Mutating a nanobody against chorismate mutase

The starting design is a nanobody of 120 residues, and the model cannot settle on where it sits against its target, a chorismate mutase from Pseudomonadota. All structures and changes in binding described here are computed, not measured.

Target: MTATPHPLPLCTSLDEVRQHIDRIDCQLVALIAERGGYVAQAAGFKRSADDVAAPQRVAQVLDKVRTLAQQQGASPEVVEAVWRAMIEAFIREEHAQWQAQGSQA

Starting nanobody: QVQLQESGGGSVQAGGSLRLSCVASGSTDDIMLMDWYRQAPGKQRELVAGIGSAGSIEYGDFVKGRFTISRDNAKNTVYLQMDSLKPEDTAVYYCAALDITRSGKAYEYWGHGTQVTVSS

Computed backbone of the complex, before any changes:
């Protein structure tokens, strides 16, 4: 299935393609950092290690990003794979933050 | 739709070792996390170790390098190697799986638990 064409400038070399990807990666890392800041805040509102994973919330997020991928002309399969890995990493980080807060008290 | 079976528990003297196994069966392709938790009498359940489908690994703070989580090449079995065991490690150990289906439903599966007893 072909997604709606996304209008991108045509590149004339592999180096030019890579420069655009590098620019986008900078933007993605900045957004991931911001997302991580809010995930860290969420740990402060949770009452147990079991609350950290929040399975229903994970399912909701994955459903939302699949829908966003369709709306934005991206592959839902690619977006879901990225989000599963990212959420997994953040769940692990959030567990560590939650344990550190409880341990310090 | 997913079944988890723990094995490998038992009694051991302090300083000893045990290896726990968790075999997952059923519709296992969408399992995101497989974790070990433990619960001692009168205490809250706590994370011991976890391994994710994307390769992340985490340990509870109390582990301090004594335990190692790993996955079999068959991809349906997760192991917890527990070395340098202490009496405070005495607990029921549970395997848990977080399954997020393609239809957007979340399921938590738990095994029945395996007893680990560490005597001084």
């Amino acid at each position: 299935m072909t997604a709606t064409p996304h209008p991108l400038p045509l590149c004339t070399s592999l180096d030019e393609v890579r420069q655009h990807i590098d620019r986008i990666d900078c933007q993605l890392v900045a957004l991931i950092a911001e997302r991580g800041g809010y995930v860290a805040q969420a740990a402060g509102f949770k009452r147990s290690a079991d609350d950290v994973a929040a399975p229903q919330r994970v399912a909701q997020v994955l459903d939302k990003v699949r829908t966003l991928a369709q709306q934005q002309g991206a592959s839902p399969e690619v977006v879901e794979a990225v989000w599963r890995a990212m959420i997994e990493a953040f769940i692990r980080e959030e567990h560590a933050q939650w344990q550190a807060q409880g341990s310090q008290a | 739709q997913v079944q988890l079976q723990e094995s490998g528990g038992g009694s051991v003297q302090a300083g000893g070792s045990l290896r726990l196994s968790c075999v997952a069966s059923g519709s296992t392709d969408d399992i995101m996390l497989m974790d070990w938790y433990r619960q001692a009498p009168g205490k809250q359940r706590e994370l011991v170790a976890g391994i994710g489908s994307a390769g992340s690994i985490e340990y509870g703070d109390f582990v301090k390098g004594r335990f190692t989580i790993s996955r079999d090449n068959a991809k349906n079995t997760v192991y917890l190697q527990m070395d340098s065991l202490k009496p405070e490690d005495t607990a029921v150990y549970y395997c848990a799986a977080l399954d997020i289906t393609r239809s957007g439903k979340a399921y938590e599966y738990w095994g029945h638990g395996t007893q680990v007893t560490v005597s001084s």

Residues are numbered sequentially along each chain, not by an antibody scheme. Mutations are always in the nanobody, and each candidate is built on and compared with the current lead, initially the starting design.

Q: What does M32N do in CDR1, where the methionine has no known partner?

A: The predicted effect is negative. The smaller, polar asparagine leaves the pose unresolved, so no contacts explain why.

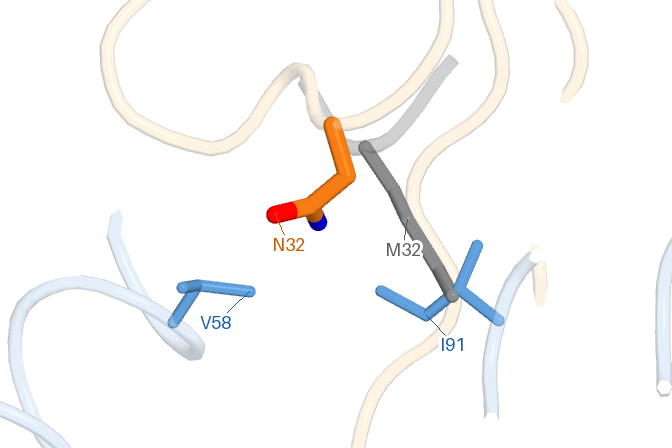
M32N near target V58 and I91, the old binder laid onto the new pose, with the old side chain gray, the new one orange and target residues blue. Each close-up shows one of several predicted models, with close polar atoms joined by dashes; the text follows the consensus of the predictions, so the two can differ.

Q: How about G50E, which puts a charge on an unplaced CDR2 glycine?

A: This candidate is less likely to bind, by the model. Its placement is also too uncertain to suggest a cause.

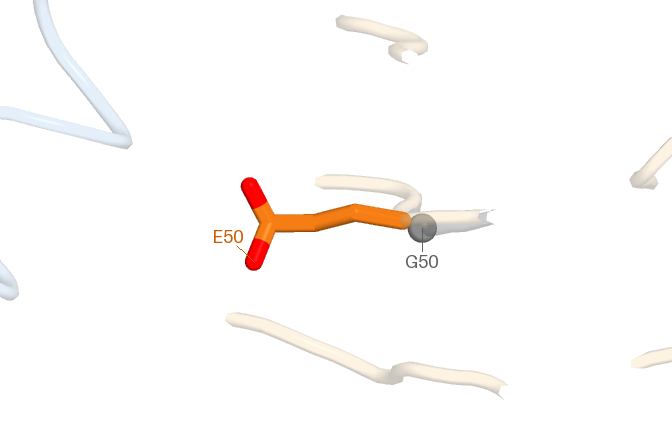
G50E, the old binder laid onto the new pose, with no target residue close enough to draw.

Q: What comes of L98M+A106V, at two CDR3 positions with no established contacts?

A: The pair is predicted to weaken binding. Both side chains stay hydrophobic, and no reliable pose emerges.

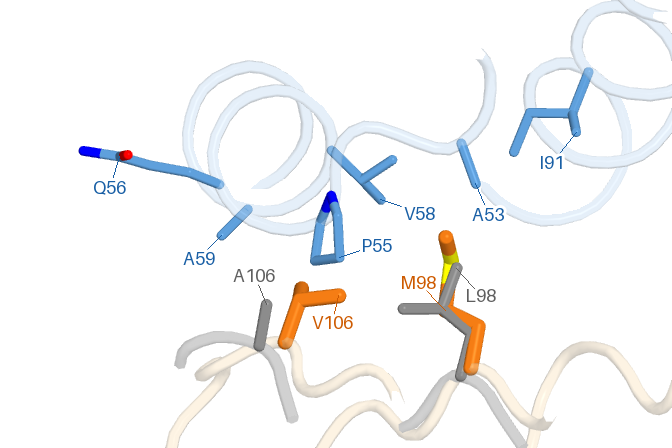
L98M+A106V with target A53, P55, V58 and A59.

Q: And E108Y, trading an unplaced CDR3 glutamate for an aromatic ring?

A: Predicted binding is essentially unchanged. The pose remains uncertain, and the starting design stays the current lead.

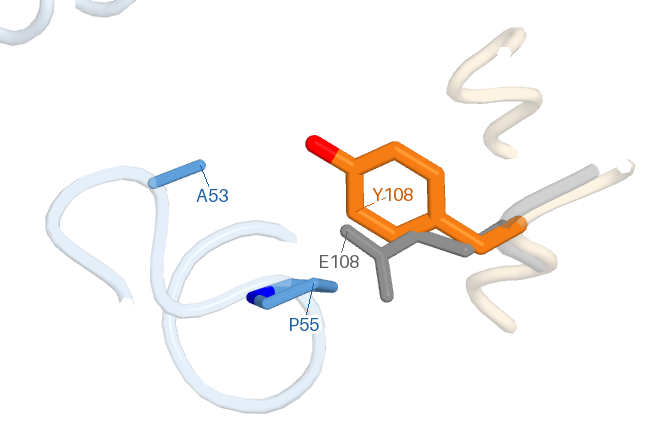
E108Y with target A53 and P55.

Q: What happens with E58L+G104L, in CDR2 and CDR3, where neither old residue has a known contact?

A: The predicted effect is positive, making this the current lead. The nanobody now has a definite pose, with L58 against target R92 and H95, and L104 against target L62 and D63. Leucine can cover the carbon-rich parts of even charged side chains, so the two may act as separate anchors, though their shares cannot be separated.

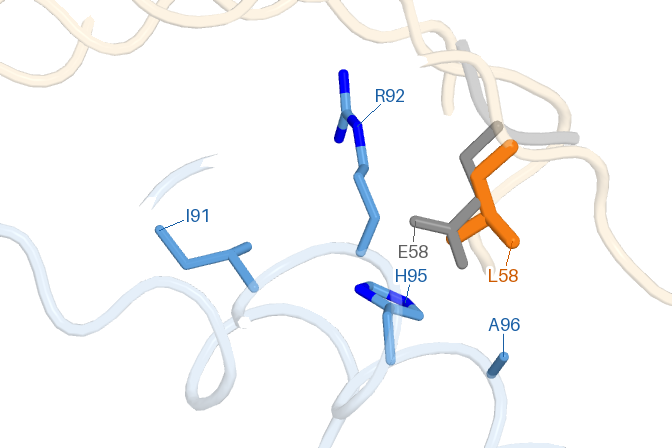
E58L with target I91, R92, H95 and A96.

Q: M32 now rests against target R84, I87 and E88. What does M32L do?

A: Binding is predicted to weaken. Leucine keeps only R84, and the nanobody's S56 loses a hydrogen bond to target R92. The branched side chain probably lacks methionine's reach.

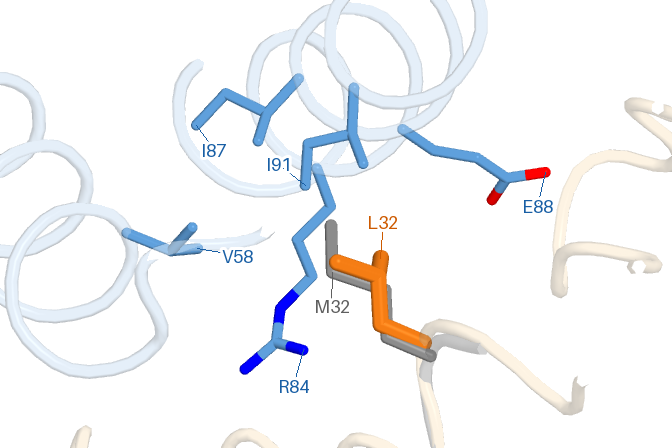
M32L with target R84, I87 and E88.

Q: What about M32L+M34T+A54F? Besides M32's contacts, M34 grazes target R92, and A54 in CDR2 touches target A85 and hydrogen-bonds to E88 through its backbone.

A: This combination is more likely to bind, by the model, and becomes the current lead. L32 lies against E88, and T34 still only grazes R92. F54 keeps the backbone bond and spreads over R84, A85 and E88. That broader cover of the helix is a plausible source of the gain, especially as M32L alone was unfavorable, but no candidate isolates it.

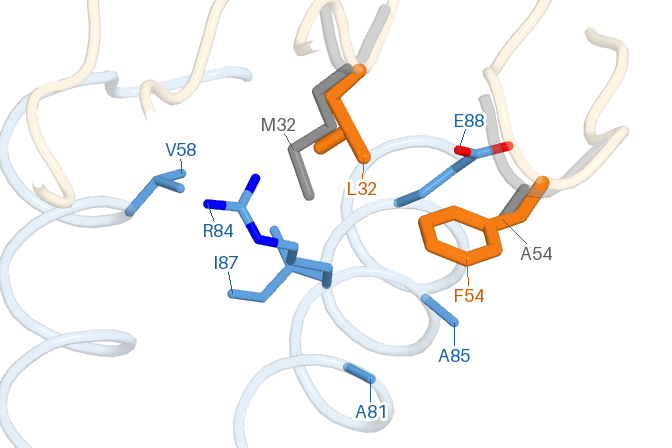
M32L and A54F with target R84, A85, I87 and E88.

Q: R102 in CDR3 only brushes target R84. How does R102Y fare?

A: The predicted effect is strongly negative, and the model can no longer place the nanobody. So light a contact does not explain this; the arginine's charge or its influence on loop shape may matter.

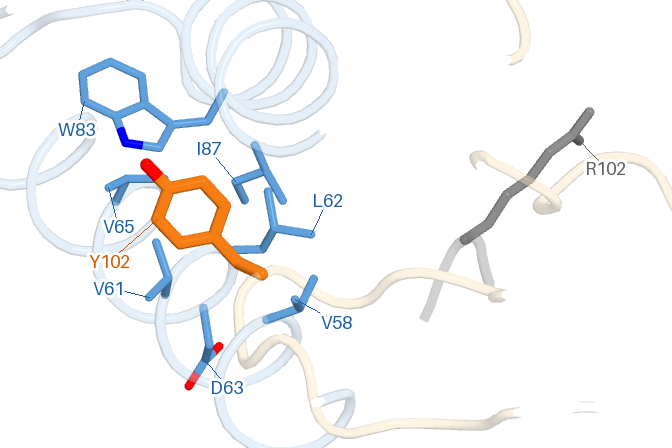
R102Y laid onto the earlier pose, with target V58, L62, D63 and W83.

Q: What does G50N+L104I do, given that G50 skims target R92 and L104 now meets target L62, R66 and E80?

A: It is predicted to weaken binding. I104 adds target A59 and D63, N50 skims H95, and new hydrogen bonds link nanobody Q44 and I57 to target R47 and R92. However, R92 loses its contact with nanobody L33 and its salt bridge to D35. Asparagine may disturb that arginine while offering little packing in return, although either mutation could be responsible.

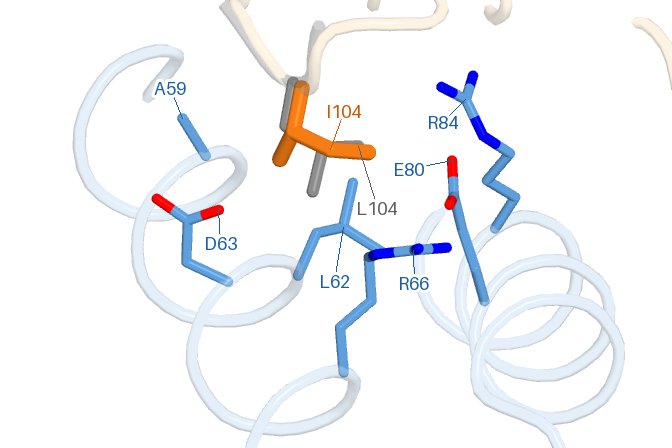
L104I with target A59, L62, D63, R66 and E80.

Q: S53 and T101 make backbone hydrogen bonds to target E88 and R84, respectively. What follows from S53G+T101Y?

A: By the model, this candidate is far less likely to bind, and the pose becomes uncertain. Backbone bonds depend on loop geometry, which a flexible glycine or a bulky tyrosine could upset.

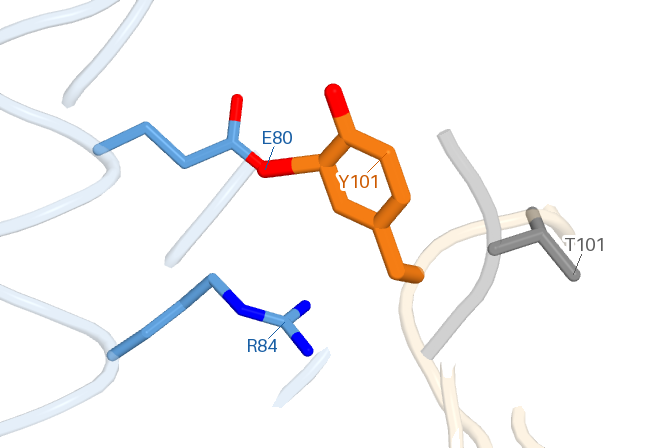
T101Y with target E80 and R84.

Q: What about G52R+F54L, where G52 lightly touches target E88 and R92, and F54 covers R84, A85 and E88?

A: Predicted binding drops sharply, leaving no dependable pose. Arginine may crowd the spot where CDR2 hugs the helix and repel R92, while leucine gives up the ring's broad face.

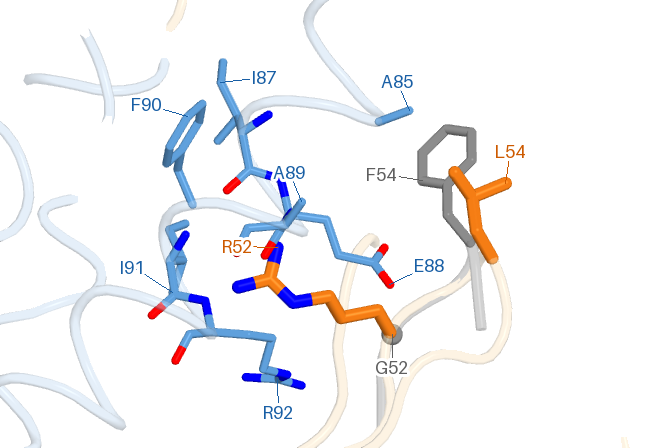
G52R+F54L laid onto the earlier pose, with target A85, E88, I91 and R92.

Q: L33 contacts target E88, I91 and R92, while L58 lies on R92 and H95. What does L33Q+L58F bring?

A: The predicted effect is negative. F58 extends to target A96 and nanobody S53 gains a hydrogen bond to E88, but Q33 retains only I91. A polar amide next to that hydrophobic residue is the likelier cost.

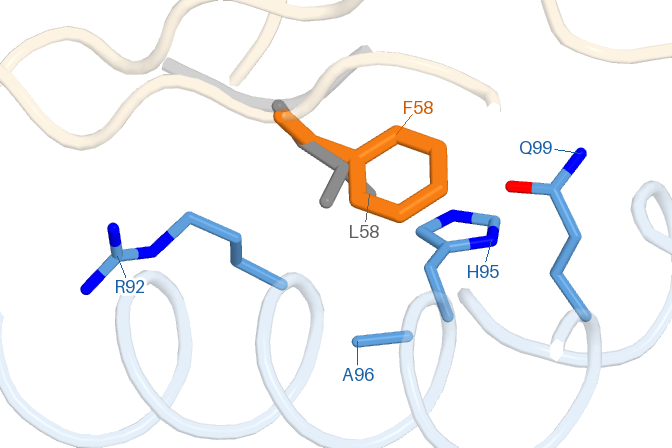
L58F with target R92, H95, A96 and Q99.

Q: What does G50L do at the glycine that skims target R92?

A: It is predicted to strengthen binding and becomes the current lead. L50 settles against target R92 and H95, and the backbone of nanobody I57 hydrogen-bonds to R92. That arginine again loses L33 and the D35 salt bridge, so those losses alone need not be decisive. Leucine seems to fill the space with a nonpolar surface that glutamate and asparagine cannot offer.

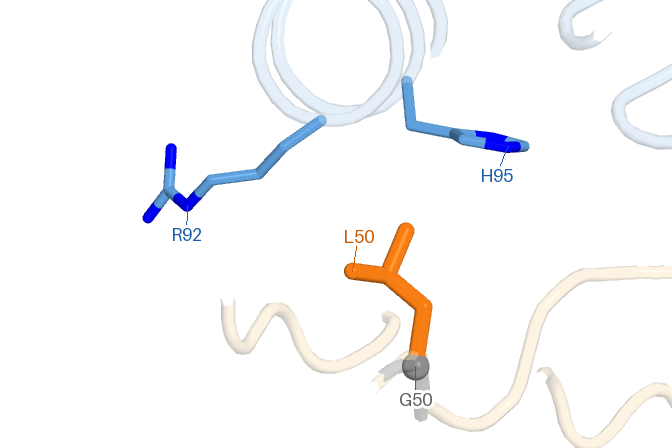
G50L with target R92 and H95.

Q: How does L33I+L58F compare, with L33 now on target E88 and I91, and L58 on R92, H95 and A96?

A: The predicted effect is about neutral, and the current lead stays. Both replacements keep those partners, though L50 loses H95. This fits the idea that glutamine, more than phenylalanine, was the earlier problem.

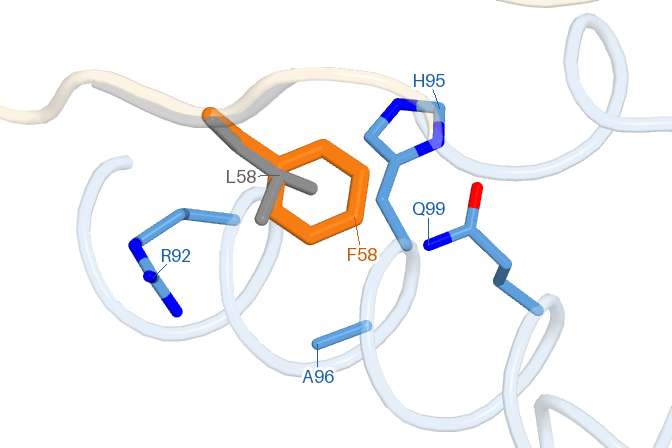
L58F with target R92, H95, A96 and Q99.

Q: L32 lies against target E88. What happens with L32H?

A: The model rates binding much less likely and cannot fix a pose. Asparagine was also unfavorable here, which suggests the position prefers a nonpolar side chain.

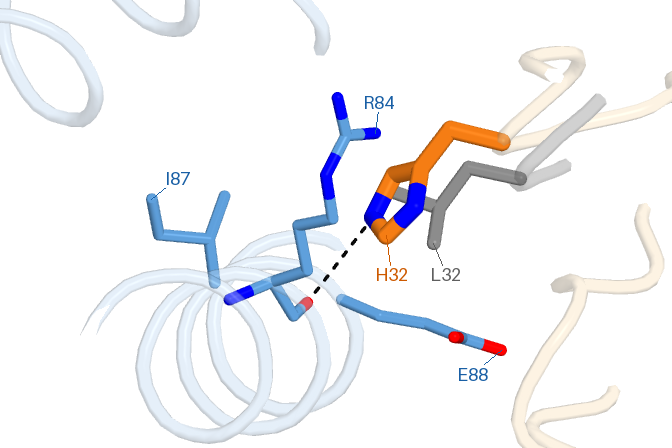
L32H with target R84, I87 and E88.

Q: And L50F, at the leucine touching target R92 and H95?

A: The predicted effect is heavily negative, with no trustworthy placement left. The space that accepts leucine is probably too tight for a rigid ring.

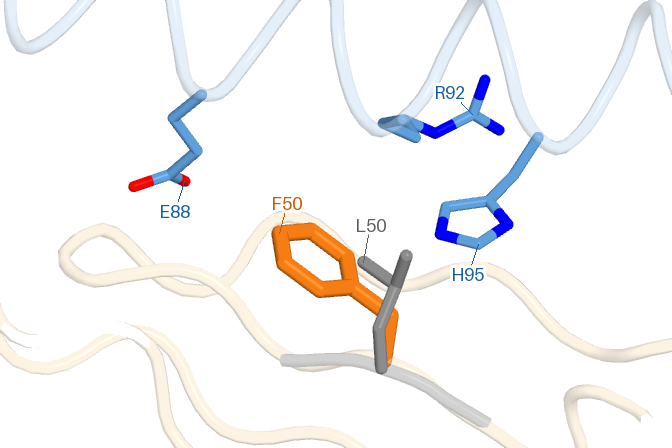
L50F laid onto the earlier pose, with target E88, R92 and H95.

Q: What does T101E+E108M do, where T101's backbone bonds to target R84 and E108 leans on target P55?

A: The pair is predicted to strengthen binding and becomes the current lead. E101 keeps the backbone bond, while M108 only brushes A53 and P55. The contacts do little to explain the gain. A negative charge may be better placed near R84 than beside a proline, but no new salt bridge appears at 101.

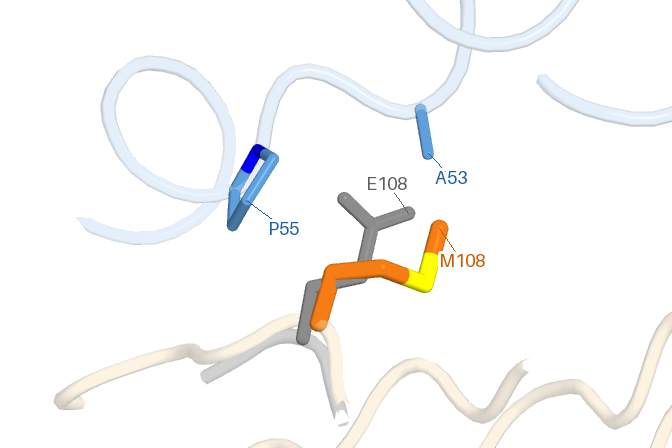
E108M with target A53 and P55.

That candidate is the best overall, carrying M32L+M34T+G50L+A54F+E58L+T101E+G104L+E108M. It has a confidently modelled interface and is predicted to be far more likely to bind than the start.

Final nanobody: QVQLQESGGGSVQAGGSLRLSCVASGSTDDILLTDWYRQAPGKQRELVALIGSFGSILYGDFVKGRFTISRDNAKNTVYLQMDSLKPEDTAVYYCAALDIERSLKAYMYWGHGTQVTVSS

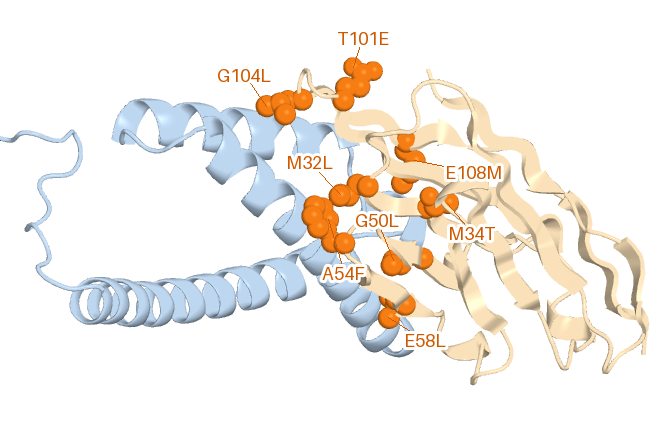
The whole final complex, target pale blue and nanobody pale orange, with side chains that differ from the start as orange spheres.

The predictions favor a binder that covers the target helix from R84 to Q99 with nonpolar side chains and hydrogen-bonds to it largely through backbone. On the nanobody, that means leucine at 50 and leucine or phenylalanine at 58 against target R92 and H95, phenylalanine at 54 over R84, A85 and E88, and aliphatic residues at 32 and 33 near E88 and I91. The backbone of nanobody residues 53 to 56 holds target E88, while that of 57 holds R92 and that of 59 and 61 holds Q99.

CDR3 supplies a second hydrophobic patch, with L98, I100, L104 and A106 covering target P55, V58 and L62, and backbone bonds from 100 and 101 to target R84. The framework adds a salt bridge from R45 to target D50.

The predictions argue against polar residues at nanobody positions 32, 33 and 50, an aromatic ring at 50, and tyrosine in place of R102. They also favor keeping G52 and S53 and avoiding tyrosine at 101, though these positions, like 33, were only changed alongside others.